# Editing an antibody Fv against a Flavobacterium HTH-like domain

The target, an HTH-like domain-containing protein from Flavobacterium: MSIAELGVILSDMYNNSPKEDAALMIRLFGIRYAAEIKKDNYSNEEIMKASGISNLYLNELSKGLKLSEYVSPKQL

The starting Fv, with heavy (HC) and light (LC) chains each numbered sequentially: VH: QVQLQQSGPRLVRPSQTLSLTCAISGDSIYTLRFLWSWIRQSPSRGLEWLGRTLSPPTWRNDYAVSVKSRITVNPDTSRNQFTLQLNSVTPEDTALYYCARYDNNVDKFDIWGQGTLVTVSS VL: QSALTQPASVSGSPGQSITISCTGTSSDVRNIDGVSWYQQHPDKAPKVLLYEVSKRASGVSSRFSGSKSGNTASLTISGLQAEDQADYHCSSPLDHRHVVFGGGTKLTVL

Predicted starting complex, target first:
Amino acid sequence: MSIAELGVILSDMYNNSPKEDAALMIRLFGIRYAAEIKKDNYSNEEIMKASGISNLYLNELSKGLKLSEYVSPKQL
Amino acid sequence: QVQLQQSGPRLVRPSQTLSLTCAISGDSIYTLRFLWSWIRQSPSRGLEWLGRTLSPPTWRNDYAVSVKSRITVNPDTSRNQFTLQLNSVTPEDTALYYCARYDNNVDKFDIWGQGTLVTVSS
Amino acid sequence: QSALTQPASVSGSPGQSITISCTGTSSDVRNIDGVSWYQQHPDKAPKVLLYEVSKRASGVSSRFSGSKSGNTASLTISGLQAEDQADYHCSSPLDHRHVVFGGGTKLTVL
């Protein structure tokens, strides 16, 4: 999966969320797409830039990537 | 080089709709990173962020609470421009209006239009 | 409603350093780490000086520096020059969909 495709997915999850869920959606993205991100060795900064999301939320992506080692997202 | 060029009337009567256009050259309005914004300035209120359109595919608009009942920001990808419509204007809407590009990744307004002074008066 | 508070005016003499503050006054100003600073001369559009607290925009002199402490960001201008006489504005994200400006600070060089 390309970085541009990952960027669109993250952008949609973040921008379509209620205010109170925005940071949580970035974390969920990190959990769900950790394998794709690691496989192609994308940096967190590159992903945030491709999504157009503020670097203020960079740590939320990091938390999601760390959590992916411990949790799985719900099936549908 | 990226430039923002504003156009629109300088005088609007009370209760009418203020309508301004911002044309983008040297960049595409179709981007995830940049958010296309309207800001106004008056001596009494300083710089006031009014709203923006989001990048495709969502094109969701975000507006300041103070104006959200009256404001619309519309993208036009075919002309590479975006517009401001502010309904039911009063003399308190007299201001210098700017369009600006916001780099949402690093949180800065890096490119500004030349400004349009709009007077709301009978 | 959340706001950014700036002093209305500051002044200094050529060669001195001055500091302009920008304080987030509401829980809705999530993180002052996104603060940016703009210089505006009369009859001109604002021009970005700093972003992300302390990063200088391209072509901006190292006389302009930024810092933060708690919920207050600061712009420092060292070696004050006559052309630094202008209005200075801070801005910060309010939330994931909204941005806010401070009230602006008029700098006078005496």

All structures and binding changes described here are computational predictions, not experimental observations.

## CDR-L1, CDR-H3 and their neighbours

The LC G34K variant's affinity is estimated to be far lower than that of the starting design. LC G34, in CDR-L1, only grazes target L56, and with lysine there is no reliable pose. A long, charged side chain may not fit where there was none.

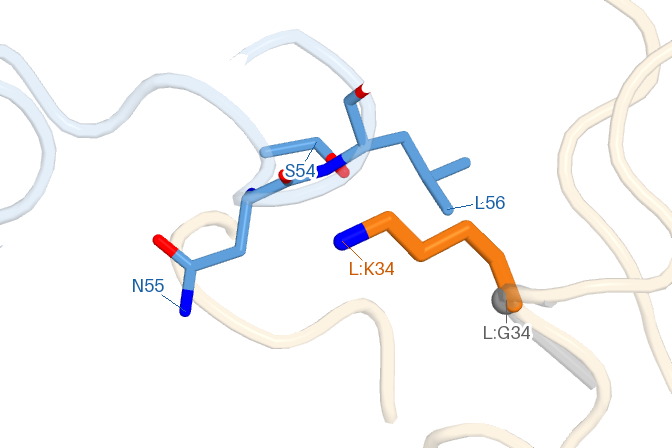
LC G34K laid onto the earlier pose near target S54, N55 and L56, with the old side chain gray, the new one orange and target residues blue. Only one of the repeated predictions is pictured each time, with dashes for its possible hydrogen bonds; some don't hold up in repeat predictions, and the text doesn't count them.

With HC N105W/LC P93L/LC H96A, the Fv is predicted to bind much less readily. Originally, HC N105 in CDR-H3 lies against target K49 and hydrogen-bonds to I53 and N55. In CDR-L3, LC P93 meets target L56, and LC H96 meets target Y14, K19 and A22. The variant cannot be placed confidently, and no single edit can be blamed.

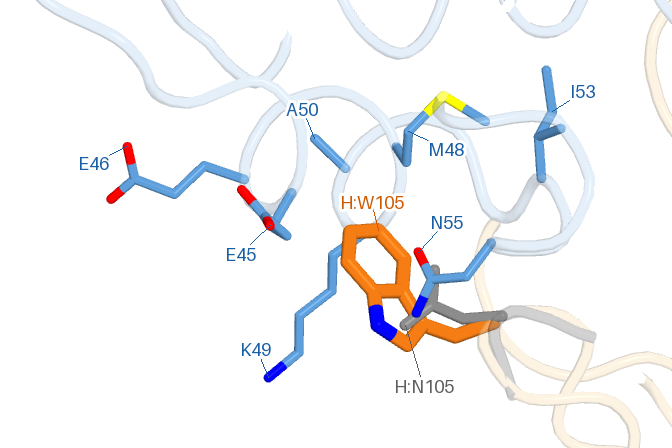
HC N105W laid onto the earlier pose, near target M48, K49, I53 and N55.

In this binder, HC N104Y sharply reduces predicted binding. The CDR-H3 asparagine hydrogen-bonds to the backbone of target G52 and pairs backbone to backbone with S54. Tyrosine yields no dependable pose, perhaps because its ring is too bulky so close to the target's loop.

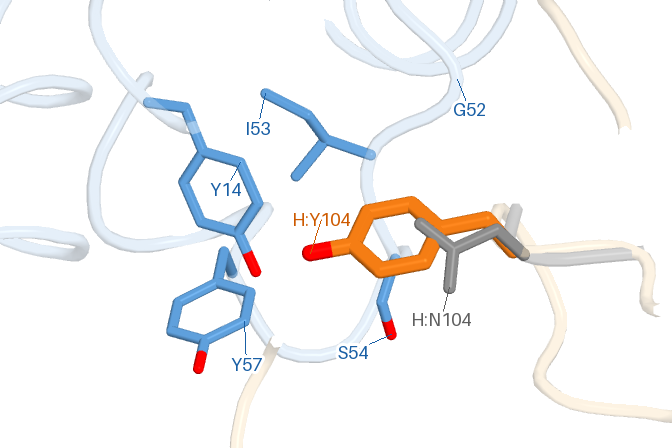
HC N104Y laid onto the earlier pose, near target G52, I53 and S54.

The affinity of HC R60K/HC D107Y/LC D33N is estimated to be far below that of the running best, still the starting design. Beforehand, HC R60 hydrogen-bonds to the backbone of target N15, HC D107 hydrogen-bonds to target S54, and LC D33 brushes target L56. Disrupting those bonds is a plausible cause, but the new pose is uncertain and the edits cannot be separated.

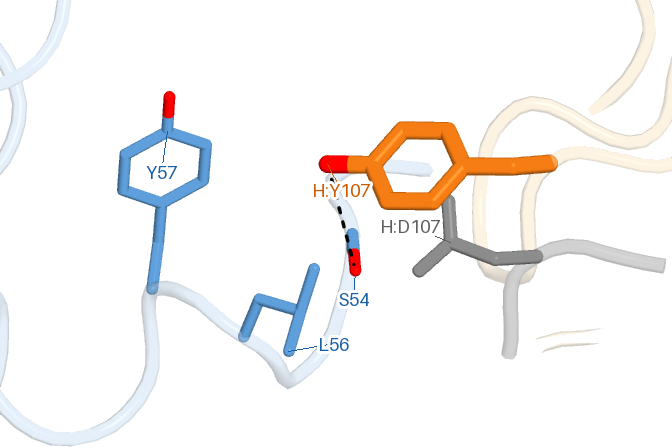
HC D107Y with target S54, L56 and Y57.

Carrying HC N105Q, the Fv is expected to bind more readily, and becomes the running best. Glutamine keeps the backbone pairing with target N55, but trades asparagine's other contacts for packing against target G52 and a hydrogen bond to the backbone of M48. Its extra methylene probably provides the reach. A close approach between the positive charges of HC R33 and target K49 also disappears.

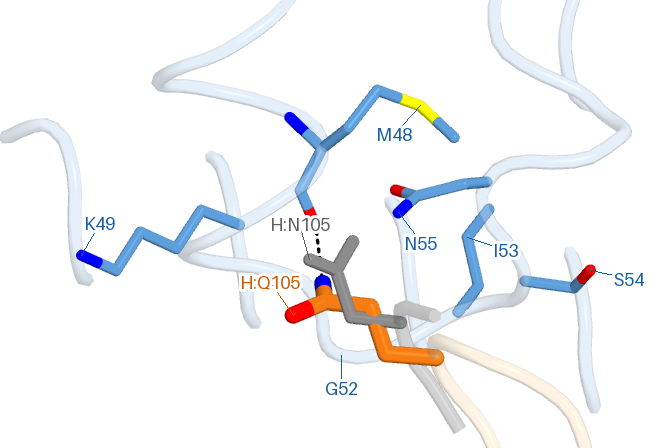
HC N105Q with target M48, K49, G52 and N55.

## CDR-H1, CDR-H3 and the helix around target K49

HC R33L greatly reduces modelled binding. This CDR-H1 arginine only skims target G52, and leucine makes no lasting contact. HC Q105 meanwhile loses its contacts with target M48 and G52 and leans on K49, while LC E52 gains a hydrogen bond to target N55. The cost may therefore be indirect, arising from how CDR-H3 sits.

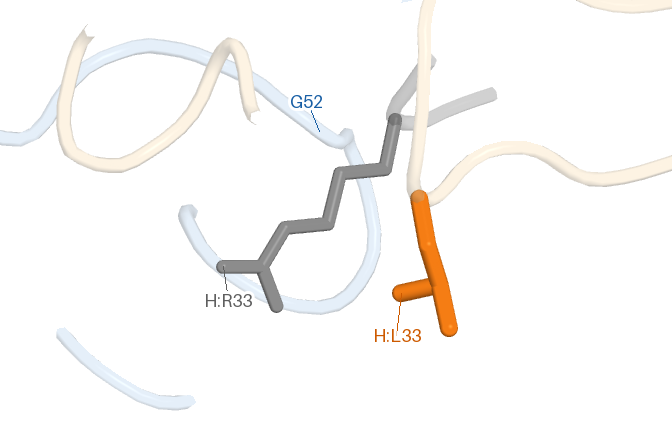
HC R33L with target G52.

The HC F34H/HC Q105Y/LC R97K variant's affinity is estimated to be higher than that of the running best, so all three edits carry forward. Tyrosine gives up glutamine's hydrogen bond to target M48 but spreads against M48, K49 and N55, keeping the backbone pairing with N55. An aromatic ring suits methionine and the hydrocarbon stem of lysine. HC position 34 has no stable target contact before or after, and LC K97 loses arginine's bond to the backbone of target S17. Elsewhere, LC E52 gains contacts with target N55 and L56, while LC D95 loses its salt bridge to target K19. This variant alone cannot assign the credit.

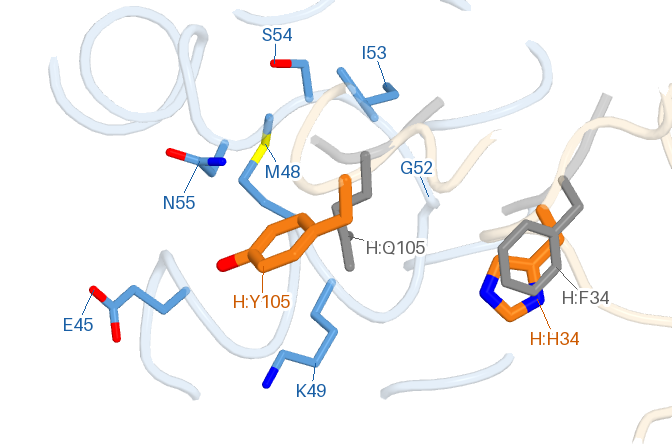
HC Q105Y/HC F34H with target M48, K49, G52 and N55.

## The light-chain loops facing target Y14 and L56

With LC H96L, the Fv is predicted to bind far less readily. Histidine rests against target Y14, N15, K19 and A22 and hydrogen-bonds to the backbone of S17. Leucine loses that bond, packs against target Y14, A22, A23 and Y57, and bonds to Y14 through its backbone. Even the return of the LC D95 salt bridge does not compensate, suggesting that this site prefers a flat, polar ring.

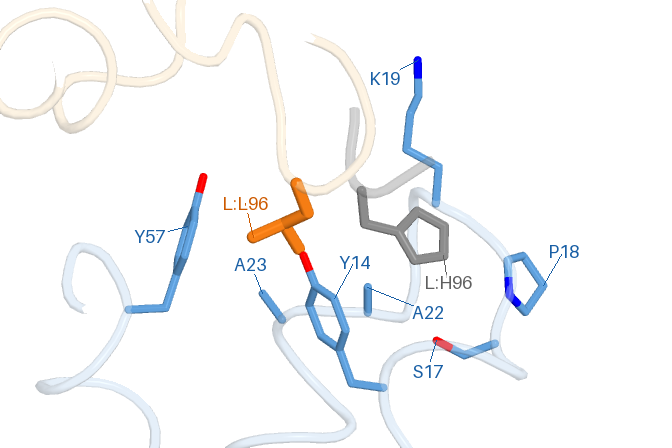
LC H96L with target Y14, S17, K19, A22, A23 and Y57.

In this binder, LC N31L reduces computed binding. Neither residue at this CDR-L1 position touches the target consistently, so the contacts do not explain the loss.

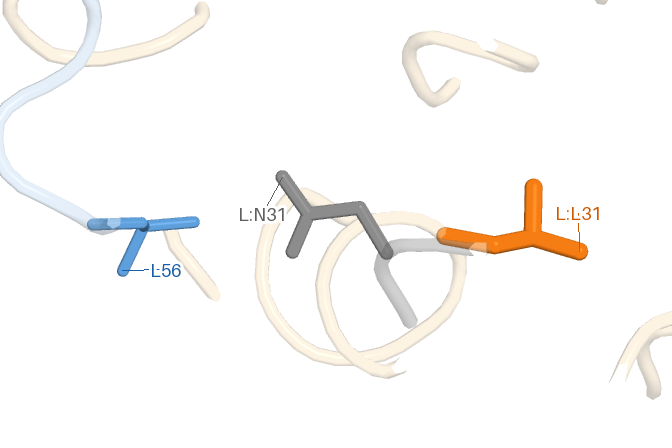
LC N31L with target L56.

The LC D33A variant's affinity is estimated to be lower than that of the running best. The CDR-L1 aspartate sits against target L56, which alanine hardly reaches. Lost packing is the likely cost: even a charged side chain can supply useful surface.

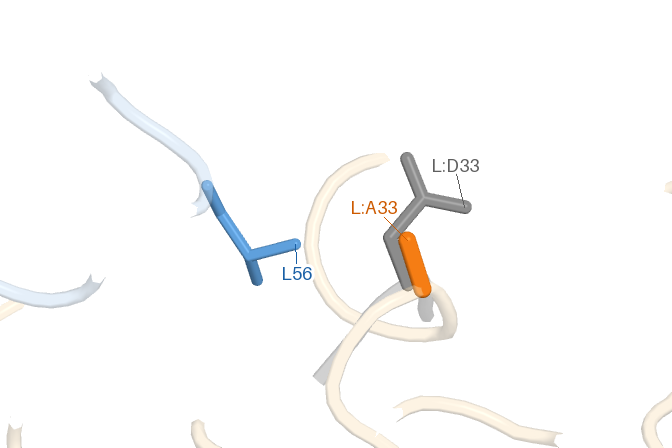
LC D33A with target L56.

## The heavy chain at target G52–N55 and N15

Given HC N104Q, the Fv is expected to bind less readily. Glutamine preserves the hydrogen bonds to target G52 and S54 and adds packing against G52 and I53. However, LC E52 loses its contact with target L56, and LC H96 its contact with target N15. The larger side chain may shift the Fv, so that local gains cost fit elsewhere.

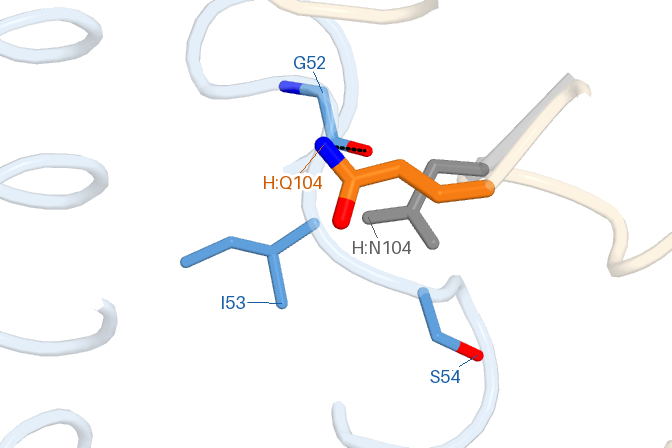
HC N104Q with target G52, I53 and S54.

HC R60H boosts predicted binding and joins the running best. In CDR-H2, histidine keeps arginine's packing against target N15 but not its hydrogen bond to that residue's backbone, which LC K97 now engages. HC T58 gains contact with target D12, while HC L54 and LC H96 stop packing against target N15. The compact ring may let the loop settle better along this helix.

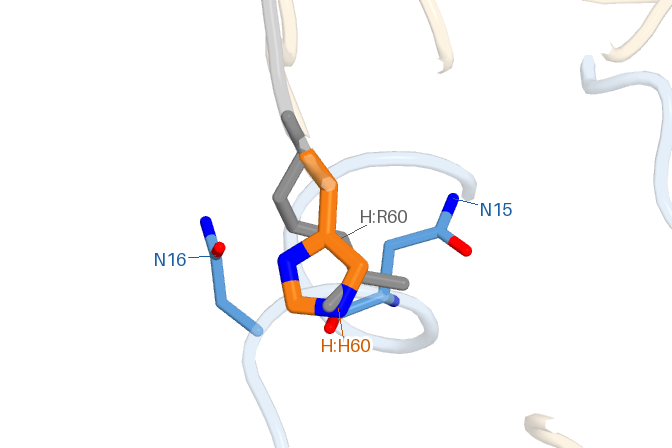
HC R60H with target N15 and N16.

The HC Y105Q variant's affinity is estimated to fall below that of the running best. Glutamine recovers its bond to target M48 and its contact with G52, but forfeits the ring's packing across M48, K49 and N55. This reversal isolates tyrosine as useful. It also removes the like-charge approach of HC R33 to target K49, which is present again in the running best, so relieving that is evidently not enough.

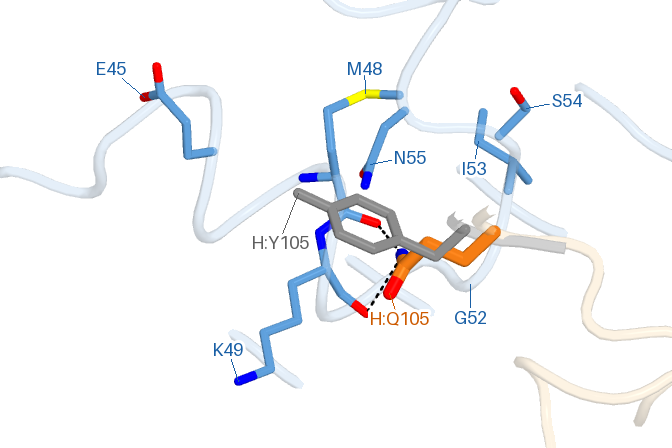
HC Y105Q with target M48, K49, G52 and N55.

## Around target K19, G52 and V8

With LC D95L, the Fv is modelled as binding much less readily. In the running best, this CDR-L3 aspartate lies against target K19 without a salt bridge, and leucine leaves no trustworthy pose. A negative charge near the lysine may matter even without a close ion pair.

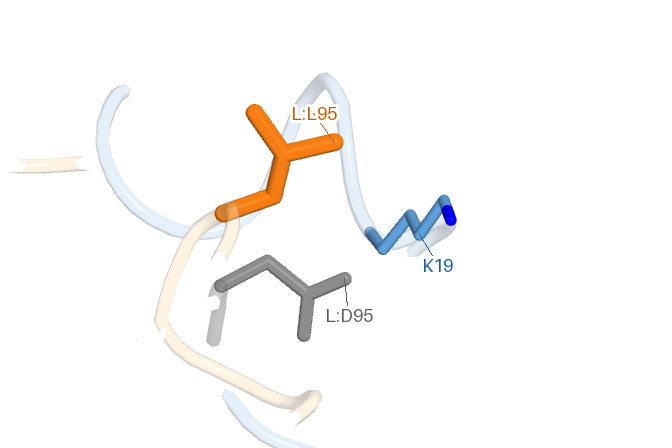
LC D95L with target K19.

In this binder, HC N104I severely reduces predicted binding. Asparagine hydrogen-bonds to the backbone of target G52, whereas the isoleucine variant cannot be placed reliably. Together with the tyrosine and glutamine results, this suggests that the position needs a side chain both short and polar.

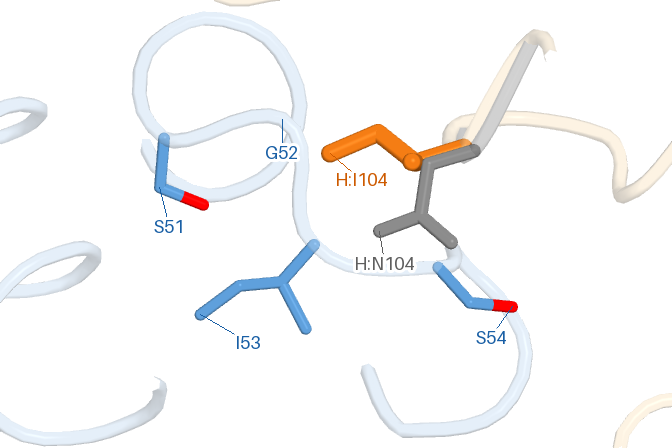
HC N104I laid onto the earlier pose, near target S51, G52, I53 and S54.

The HC P56Y variant's affinity is estimated to be far lower than that of the running best. The CDR-H2 proline makes no persistent target contact, while tyrosine packs against target V8, S11 and S51 and hydrogen-bonds to the backbones of V8 and A50. Yet HC L32 loses target V8 and S11, and HC P57 loses target V8. Tyrosine seems to displace useful neighbours, and removing proline may also loosen the loop.

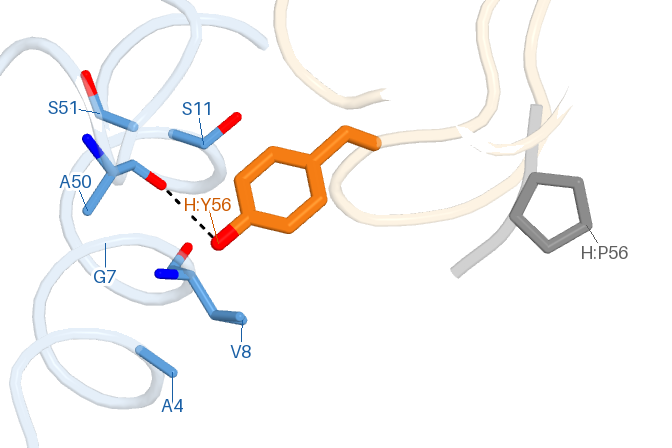
HC P56Y, with the old binder laid onto the new pose, near target V8, S11, A50 and S51.

## The whole interface

The overall best design carries HC F34H/HC R60H/HC N105Y/LC R97K. It is predicted to bind far better than the start, with a confidently modelled interface.

Its sequence: VH: QVQLQQSGPRLVRPSQTLSLTCAISGDSIYTLRHLWSWIRQSPSRGLEWLGRTLSPPTWHNDYAVSVKSRITVNPDTSRNQFTLQLNSVTPEDTALYYCARYDNYVDKFDIWGQGTLVTVSS VL: QSALTQPASVSGSPGQSITISCTGTSSDVRNIDGVSWYQQHPDKAPKVLLYEVSKRASGVSSRFSGSKSGNTASLTISGLQAEDQADYHCSSPLDHKHVVFGGGTKLTVL

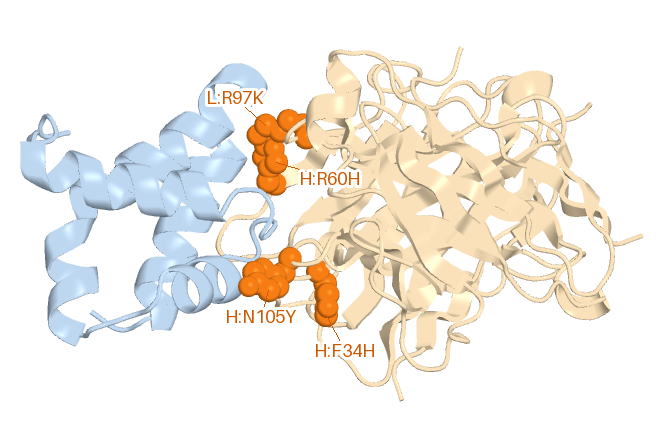
The final complex, with the target pale blue, the binder pale orange and side chains that differ from the start as orange spheres.

The predictions favor a CDR-H3 with a short amide at HC 104 to bond to the backbone of target G52, and tyrosine at HC 105 to cover target M48, K49 and N55. HC D107 accompanies these with a hydrogen bond to target S54. In CDR-L3, they favor histidine at LC 96 against target Y14, K19 and A22, and aspartate at LC 95 beside target K19. At target N15, histidine at HC 60 is preferred to arginine, while HC L32, P57 and T58 pack along the same target helix.

The predictions discourage larger or hydrophobic side chains at HC 104, lysine at LC 34, trimming LC D33 to alanine, and replacing HC P56 with a bulky ring. Leucine fares poorly in place of LC D95 and LC H96, and even of HC R33 and LC N31, which have little or no direct contact. Against this target, a new contact has to be weighed against the ones it disturbs.